# Reshaping a nanobody against a bacterial HEAT repeat protein

The starting design was a nanobody of 118 residues, modelled against the helices of a bacterial HEAT repeat domain-containing protein. All structures here were computed, and every verdict on binding came from a prediction about the interface, with nothing measured.

Target sequence: MTIIDKLATSLHRKDEGPNQELAKEIANRDDRAAVKELVDNLHHSDKNIQSDCIKVLYEIGDLQPSLIAEYIQEFVAMLDHKNNRLVWGL

Starting nanobody: QVQLVQSGGGLVQAGGSLRLSCAASVRLSRYGIQGWYRQAPGKQRELVADILGGGGIIYADSGKGRFTISRDNAKNTVYLQMNRLKPEDTAVYYCHALDAEDEITSAWGQGTQVTVSS

A model of the two together, with the target as the first chain:
């Protein structure tokens, strides 16, 4: 199974349980490759997958910030960019 | 839509301390990030510190060990305590807030000058 297969959207769930569990697994294993996969999928064509990746990255950051640290500026920049495209009326 | 108001900053001698404050108009969710960036003349804006909605903290190397980010949820305010300041810390400091719970919202503070004299 890929990291994407474990996301709440991929499991047809509407609650955050699967995303929180995935974050715990990644943090416990110090799985840097999984973090990179989540970051790469912030560009996924399915917006629900994007949203789940964002949420998993937040959960990892709260558990083990060191896993996110190298990506945090890219993560913030990406979210600011998405805000400009999603929030009009400026 | 979040509004950010900064306070603090100013002129201080090397070795001194300053505390920056950033008050937000709304409370951010667990999927929020609040933090501090700085921009020195001729340089790009760079991260100083972030605090995540669940309390995770990330520091950039430049201020690690000297700077402390903290949050007062009752006041919707984030602080940056800067100790043992160096002339190379001279920059405009910006607070940033972002919330990605449902719809992404973000904002930047107005900026405050920190000047560290030798």
């Amino acid at each position: 199974m890929t990291i994407i297969d474990k996301l709440a959207t991929s499991l047809h769930r509407k609650d955050e349980g699967p995303n929180q569990e995935l974050a715990k697994e990644i943090a416990n294993r110090d799985d840097r490759a999984a973090v990179k996969e989540l970051v790469d999928n912030l560009h996924h064509s399915d917006k629900n997958i994007q949203s789940d990746c964002i949420k998993v990255l937040y959960e990892i950051g709260d558990l083990q910030p060191s896993l996110i640290a190298e990506y945090i500026q890219e993560f913030v920049a990406m979210l600011d960019h998405k805000n400009n495209r999603l929030v009009w009326g400026l | 839509q979040v509004q950010l108001v900064q306070s603090g900053g100013g002129l201080v001698q090397a070795g001194g301390s300053l505390r920056l404050s950033c008050a937000a108009s709304v409370r951010l969710s667990r999927y929020g990030i609040q933090g501090w960036y700085r921009q020195a003349p001729g340089k790009q804006r760079e991260l100083v510190a972030d605090i995540l909605g669940g309390g995770g903290i990330i520091y950039a190397d430049s201020g690690k060990g000297r700077f402390t980010i903290s949050r007062d949820n009752a006041k919707n305010t984030v602080y940056l305590q800067m100790n043992r300041l160096k002339p190379e810390d001279t920059a405009v400091y910006y607070c940033h807030a972002l919330d990605a719970e449902d719809e992404i919202t973000s904002a930047w503070g107005q900026g405050t000058q920190v000047t560290v004299s030798s």

Residues are numbered sequentially along each chain, without an antibody numbering scheme.

The target's Y58 lay among binder residues from all three loops: Y31 and I33 in CDR1, L52 in CDR2 and A100 in CDR3. Beside it, target E59 formed a salt bridge with binder R30 and a hydrogen bond with Y31. CDR2 offered the G54 backbone to target D62 and rested its I58 against target I68, A69 and I72. In CDR3, L98 and I104 covered target L79, while H96 and S106 hydrogen-bonded to target D80.

Each variant was built from and compared with the parent, the best design up to that point.

## 1. I33A+L52N+G56H+T105M

The first variant ranked worse. Shortening binder residue 33 gave up target F75 and V76. N52 and H56 both found hydrogen bonds to target D62, while M105 in CDR3 made no lasting contact. The binder shifted, and its Y31 left target Y58. The new polar contacts apparently did not repay the lost packing.

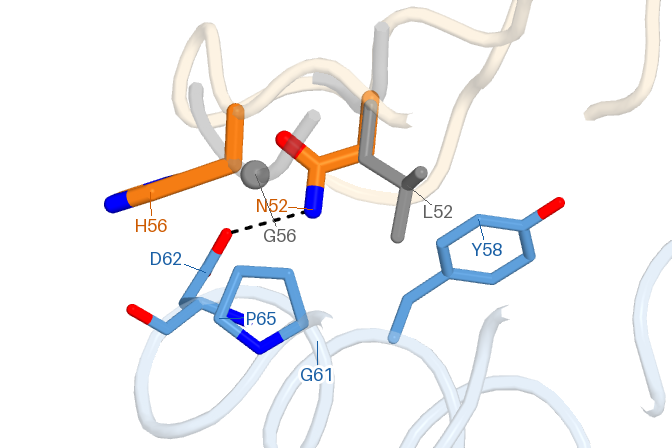
L52N and G56H near target Y58, G61, D62 and P65, with old side chains gray, new ones orange and target residues blue. Only one of the repeated predictions is pictured each time, with dashes for its possible hydrogen bonds; the description keeps to bonds found in a majority of the models.

## 2. R30K+G53R

This pair was predicted to be deleterious. In the parent, binder R30 paired with target E59 and G53 grazed target D62. Positive side chains might seem suited to those acids, but the variant could not be placed reliably, leaving the cause open.

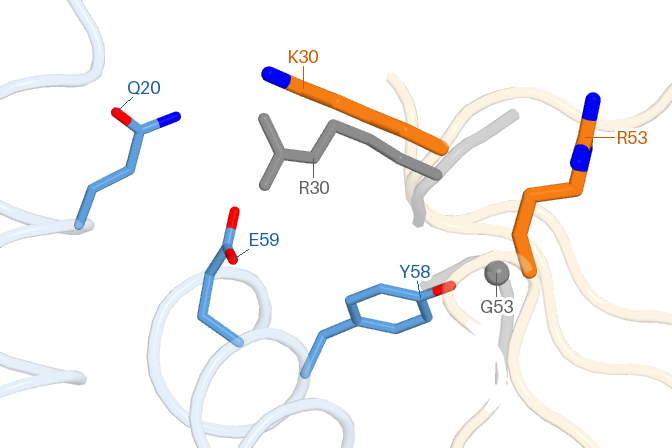
R30K and G53R with target Q20, Y58 and E59.

## 3. G32A+I33L+G53S+I57K

These changes were predicted to be neutral, and the parent stayed. Binder L33 met target Y58, F75 and V76 as isoleucine had, while A32, S53 and K57 remained at the fringe. Elsewhere, binder L98 reached target V76, but Y31 lost its backbone hydrogen bond to target Y58.

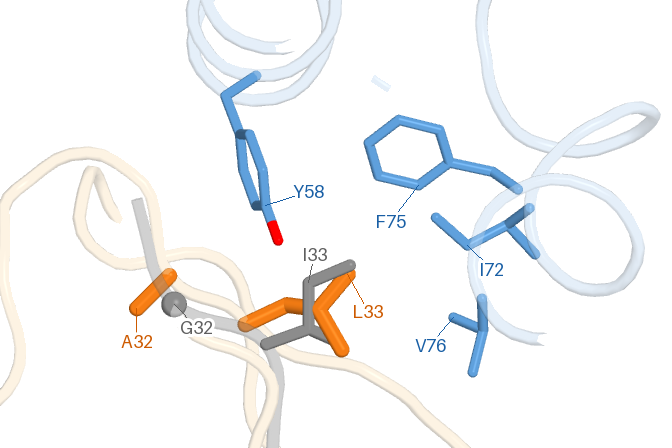
I33L and G32A with target Y58, I72, F75 and V76.

## 4. Y31N

Y31N alone brought a predicted loss. The binder's tyrosine had lain against target K55 and Y58 and hydrogen-bonded to E59; asparagine only brushed Y58. The neighbouring salt bridge from binder R30 disappeared too. The ring probably supplied both surface and reach that a short amide could not.

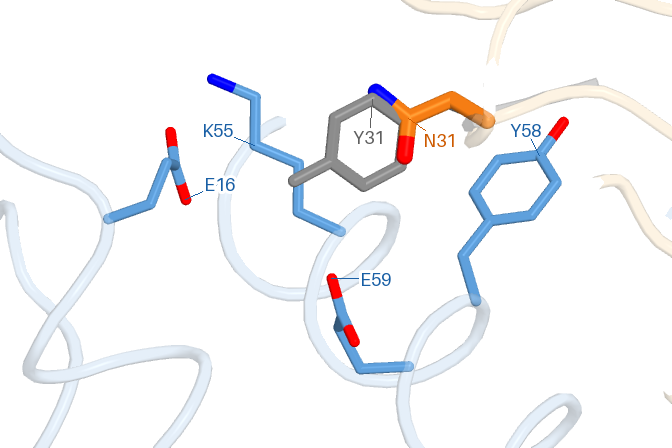
Y31N with target E16, K55, Y58 and E59.

## 5. L52V+I104Q

The variant ranked worse than the parent. Binder L52 had covered target Y58 and G61, and I104 had covered target L79, K82 and N83. Shrinking one and making the other polar could each have weakened the packing, but no dependable model emerged to show it.

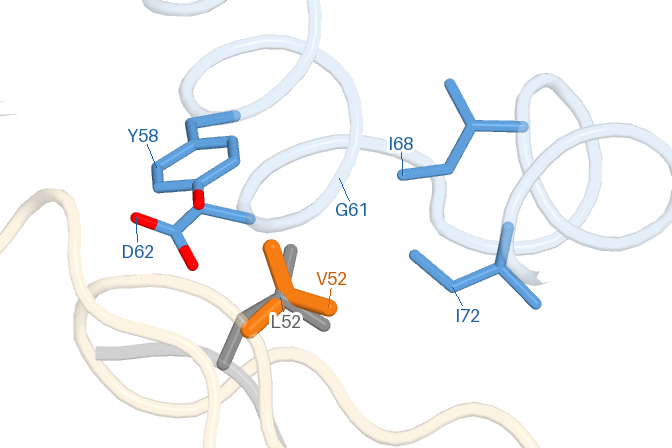
L52V with target Y58, G61, D62, I68 and I72.

## 6. G53S+G55N

These CDR2 changes gave a predicted gain and were carried forward. Both glycines had grazed target D62; N55 did no more, and S53 had no persistent contact. The new packing appeared elsewhere, with binder L52 against target D62 and binder H96 and L98 against target V76. Replacing flexible glycines may have steadied the loop.

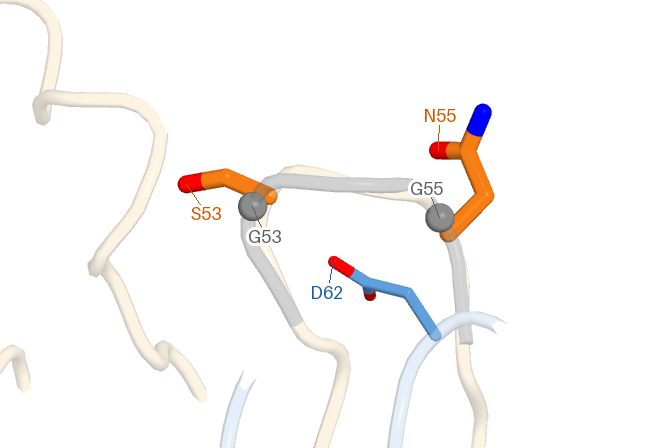
G55N and G53S beside target D62.

## 7. G32A

On the new parent, G32A was predicted to be deleterious. Like glycine, alanine scarcely met target Y58, and far away in CDR3, S106 lost its hydrogen bond to target N83. The contacts offered no clear explanation.

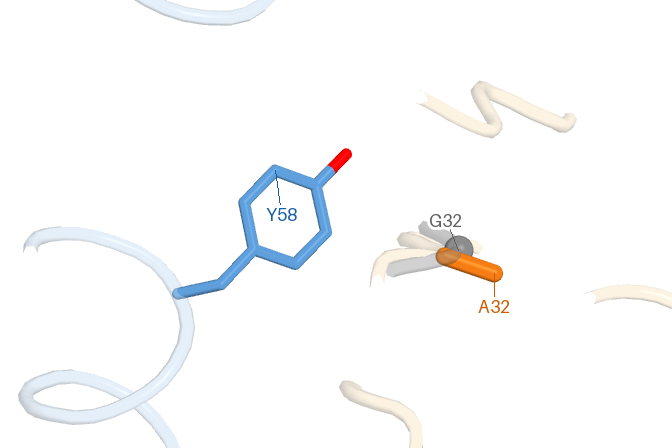
G32A beside target Y58.

## 8. I33Y+G54W+G56Y+A100M

This combination produced a large predicted loss. Binder I33 and A100 had sat against target Y58, and the backbones of G54 and G56 had hydrogen-bonded to target D62. Every replacement was bulkier, so crowding was plausible, but without a trustworthy placement no single change could be blamed.

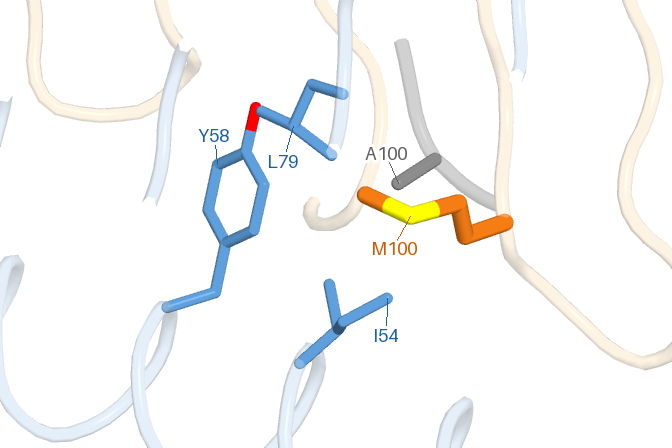
A100M with target I54, Y58 and L79.

## 9. L52F

L52F was predicted to be beneficial and joined the parent. Phenylalanine kept leucine's contacts with target Y58 and G61, though not with D62. Since it gained no new partner, the likely advantage was fit: a broad, flat ring suits a surface formed by a tyrosine and a glycine, which leaves the helix backbone exposed.

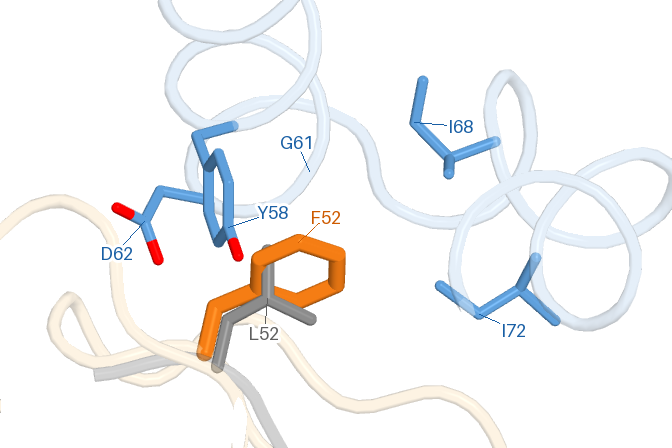
L52F with target Y58, G61, D62, I68 and I72.

## 10. I33L

With I33L, the design ranked better again, and the change was kept. Binder L33 stayed against target Y58 but let go of F75, and hydrogen bonds from binder Y31 to target Y58 and from S106 to target N83 lapsed. Those contacts did not explain the gain. Leucine branches farther from the backbone and may simply have sat more comfortably.

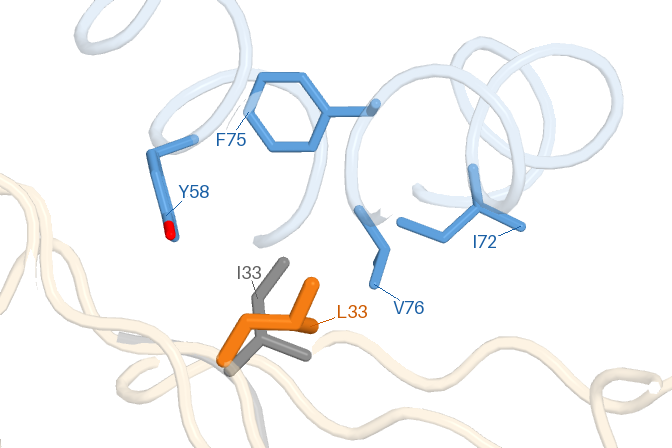
I33L with target Y58, I72, F75 and V76.

## 11. G32L+I57Y

This variant ranked far worse. Binder L32 now pressed against target Y58, while Y57, like isoleucine, only skimmed target P65. The binder moved: CDR2 gained contacts, but Y31 came off target K55 and Y58, and R30 lost target E59. The leucine may have pushed Y31 out of place, although it was not tested alone.

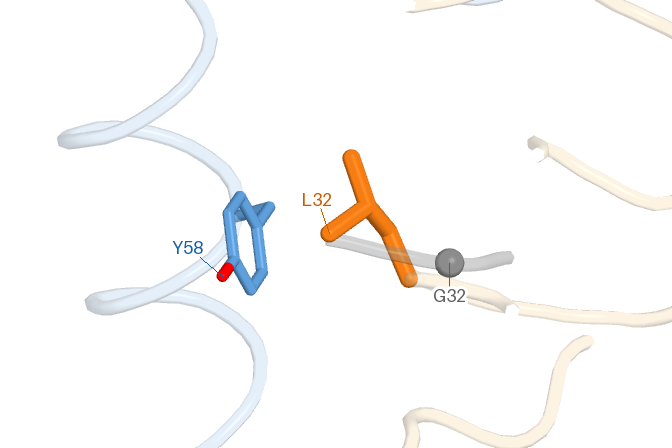
G32L beside target Y58.

## 12. L33I+S106D

The prediction here was a large loss. Binder I33 regained target F75, but undid a favourable change. In CDR3, S106 had hydrogen-bonded to target D80 and N83; aspartate lost those bonds and put a negative charge next to D80. Repulsion probably added to the cost of the reversion.

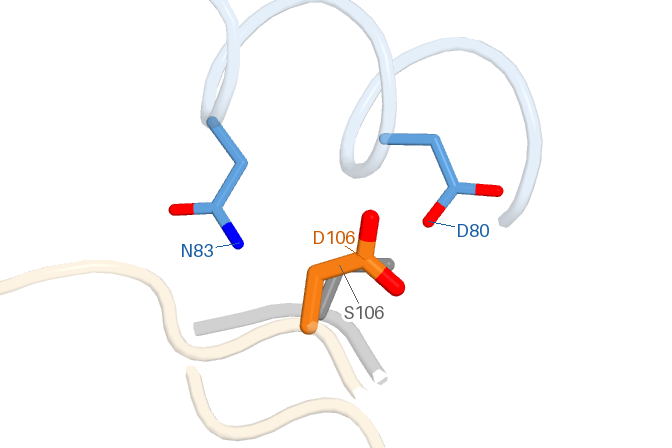
S106D with target D80 and N83.

## 13. R30N+G32A+Q34M+A100V

Together, these changes ranked better and formed the next parent. Binder N30 gave up the salt bridge to target E59, so that pairing was dispensable here. The A32 backbone hydrogen-bonded to target Y58, V100 switched from target Y58 to I54, and M34, like glutamine, had no regular target contact.

In CDR2, the S53 and N55 backbones gained hydrogen bonds to target Y58 and D62, respectively, while binder L33 lost Y58. The added backbone bonding may have helped, but no one change could claim the gain.

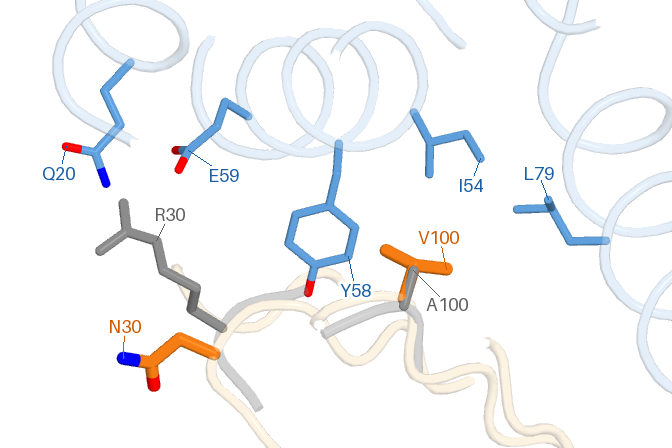
A100V and R30N with target Q20, I54, Y58, E59 and L79.

## 14. A32G

Restoring glycine was predicted to be neutral, so A32 stayed. The hydrogen bond to target Y58 survived, as it needed only the backbone, although binder L98 lost target V76. Alanine's methyl group therefore seemed to have contributed little to the previous gain.

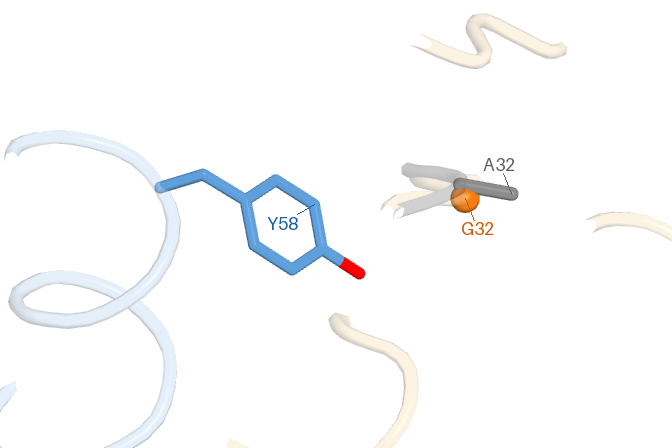
A32G beside target Y58.

## 15. F52L

Returning to leucine caused a large predicted loss. Both binder side chains touched target Y58, G61 and D62, so the partners alone did not explain it. Phenylalanine had now ranked above leucine in two backgrounds, supporting the inference that its ring fitted this surface better.

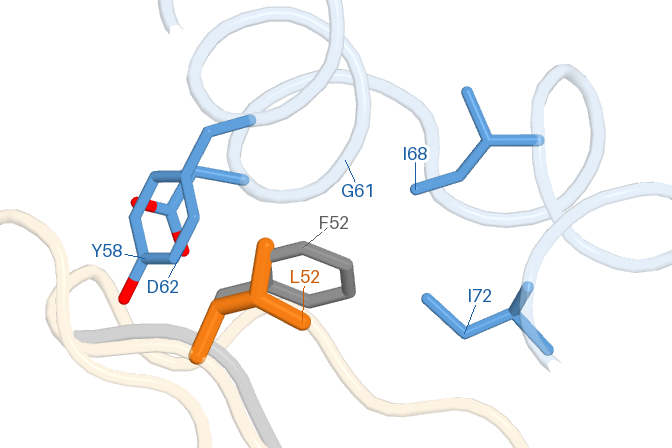
F52L with target Y58, G61, D62, I68 and I72.

## 16. G56D+L98S

This pair was predicted to be strongly deleterious. The binder's G56 backbone had hydrogen-bonded to target D62, and L98 had covered target V76 and L79. The variant had no reliable placement, but an acid near D62 and a small polar residue over a hydrophobic patch were both plausible causes.

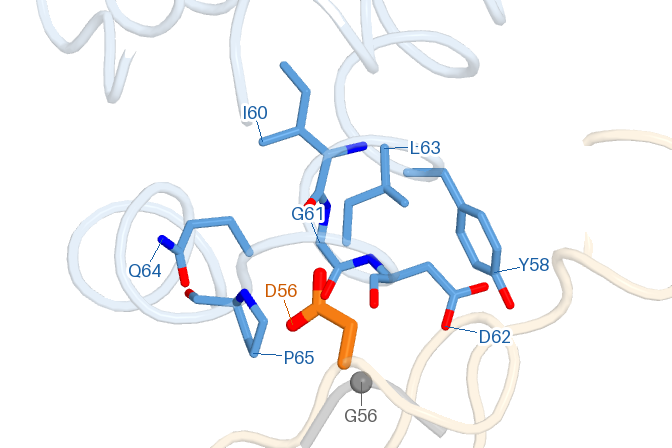
G56D, with the variant laid onto the parent's pose, among target Y58, I60, G61, D62, L63, Q64 and P65.

## The resulting design

The best design was variant 13, which carried R30N+G32A+I33L+Q34M+L52F+G53S+G55N+A100V. It ranked far better than the start, and its interface was predicted with confidence.

Final nanobody: QVQLVQSGGGLVQAGGSLRLSCAASVRLSNYALMGWYRQAPGKQRELVADIFSGNGIIYADSGKGRFTISRDNAKNTVYLQMNRLKPEDTAVYYCHALDVEDEITSAWGQGTQVTVSS

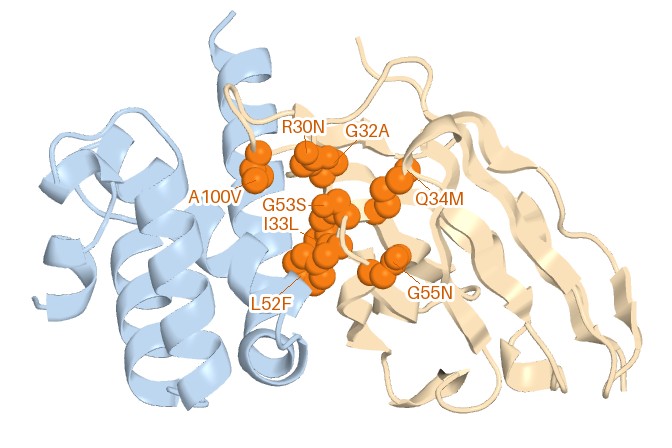
The whole final complex, with the target pale blue, the binder pale orange and side chains that differ from the start as orange spheres.

## What this target wants

Above all, the predictions favored aromatic residues around target Y58: tyrosine at binder position 31, which also hydrogen-bonded to target E59, and phenylalanine at 52, over target G61. Single changes supported both, and favored leucine over isoleucine at 33. In the final background, binder position 32 accepted either glycine or alanine.

The remaining preferences rested on modelled contacts and grouped changes. Target D62 took hydrogen bonds from a compact CDR2, through S53 and the backbone of residues 54 to 56. Hydrophobic binder residues covered the rest: I58 on target P65, I68, A69 and I72, L98 on target V76 and L79, V100 on target I54, and I104 on target L79. Target D80 was met by the binder's hydrogen-bonding H96 and S106.

The predictions argued against shrinking binder residues 31 or 52 and, less directly, against bulk at 32, 54 or 56, polar replacements at 98 or 104, and acids facing target D62 or D80.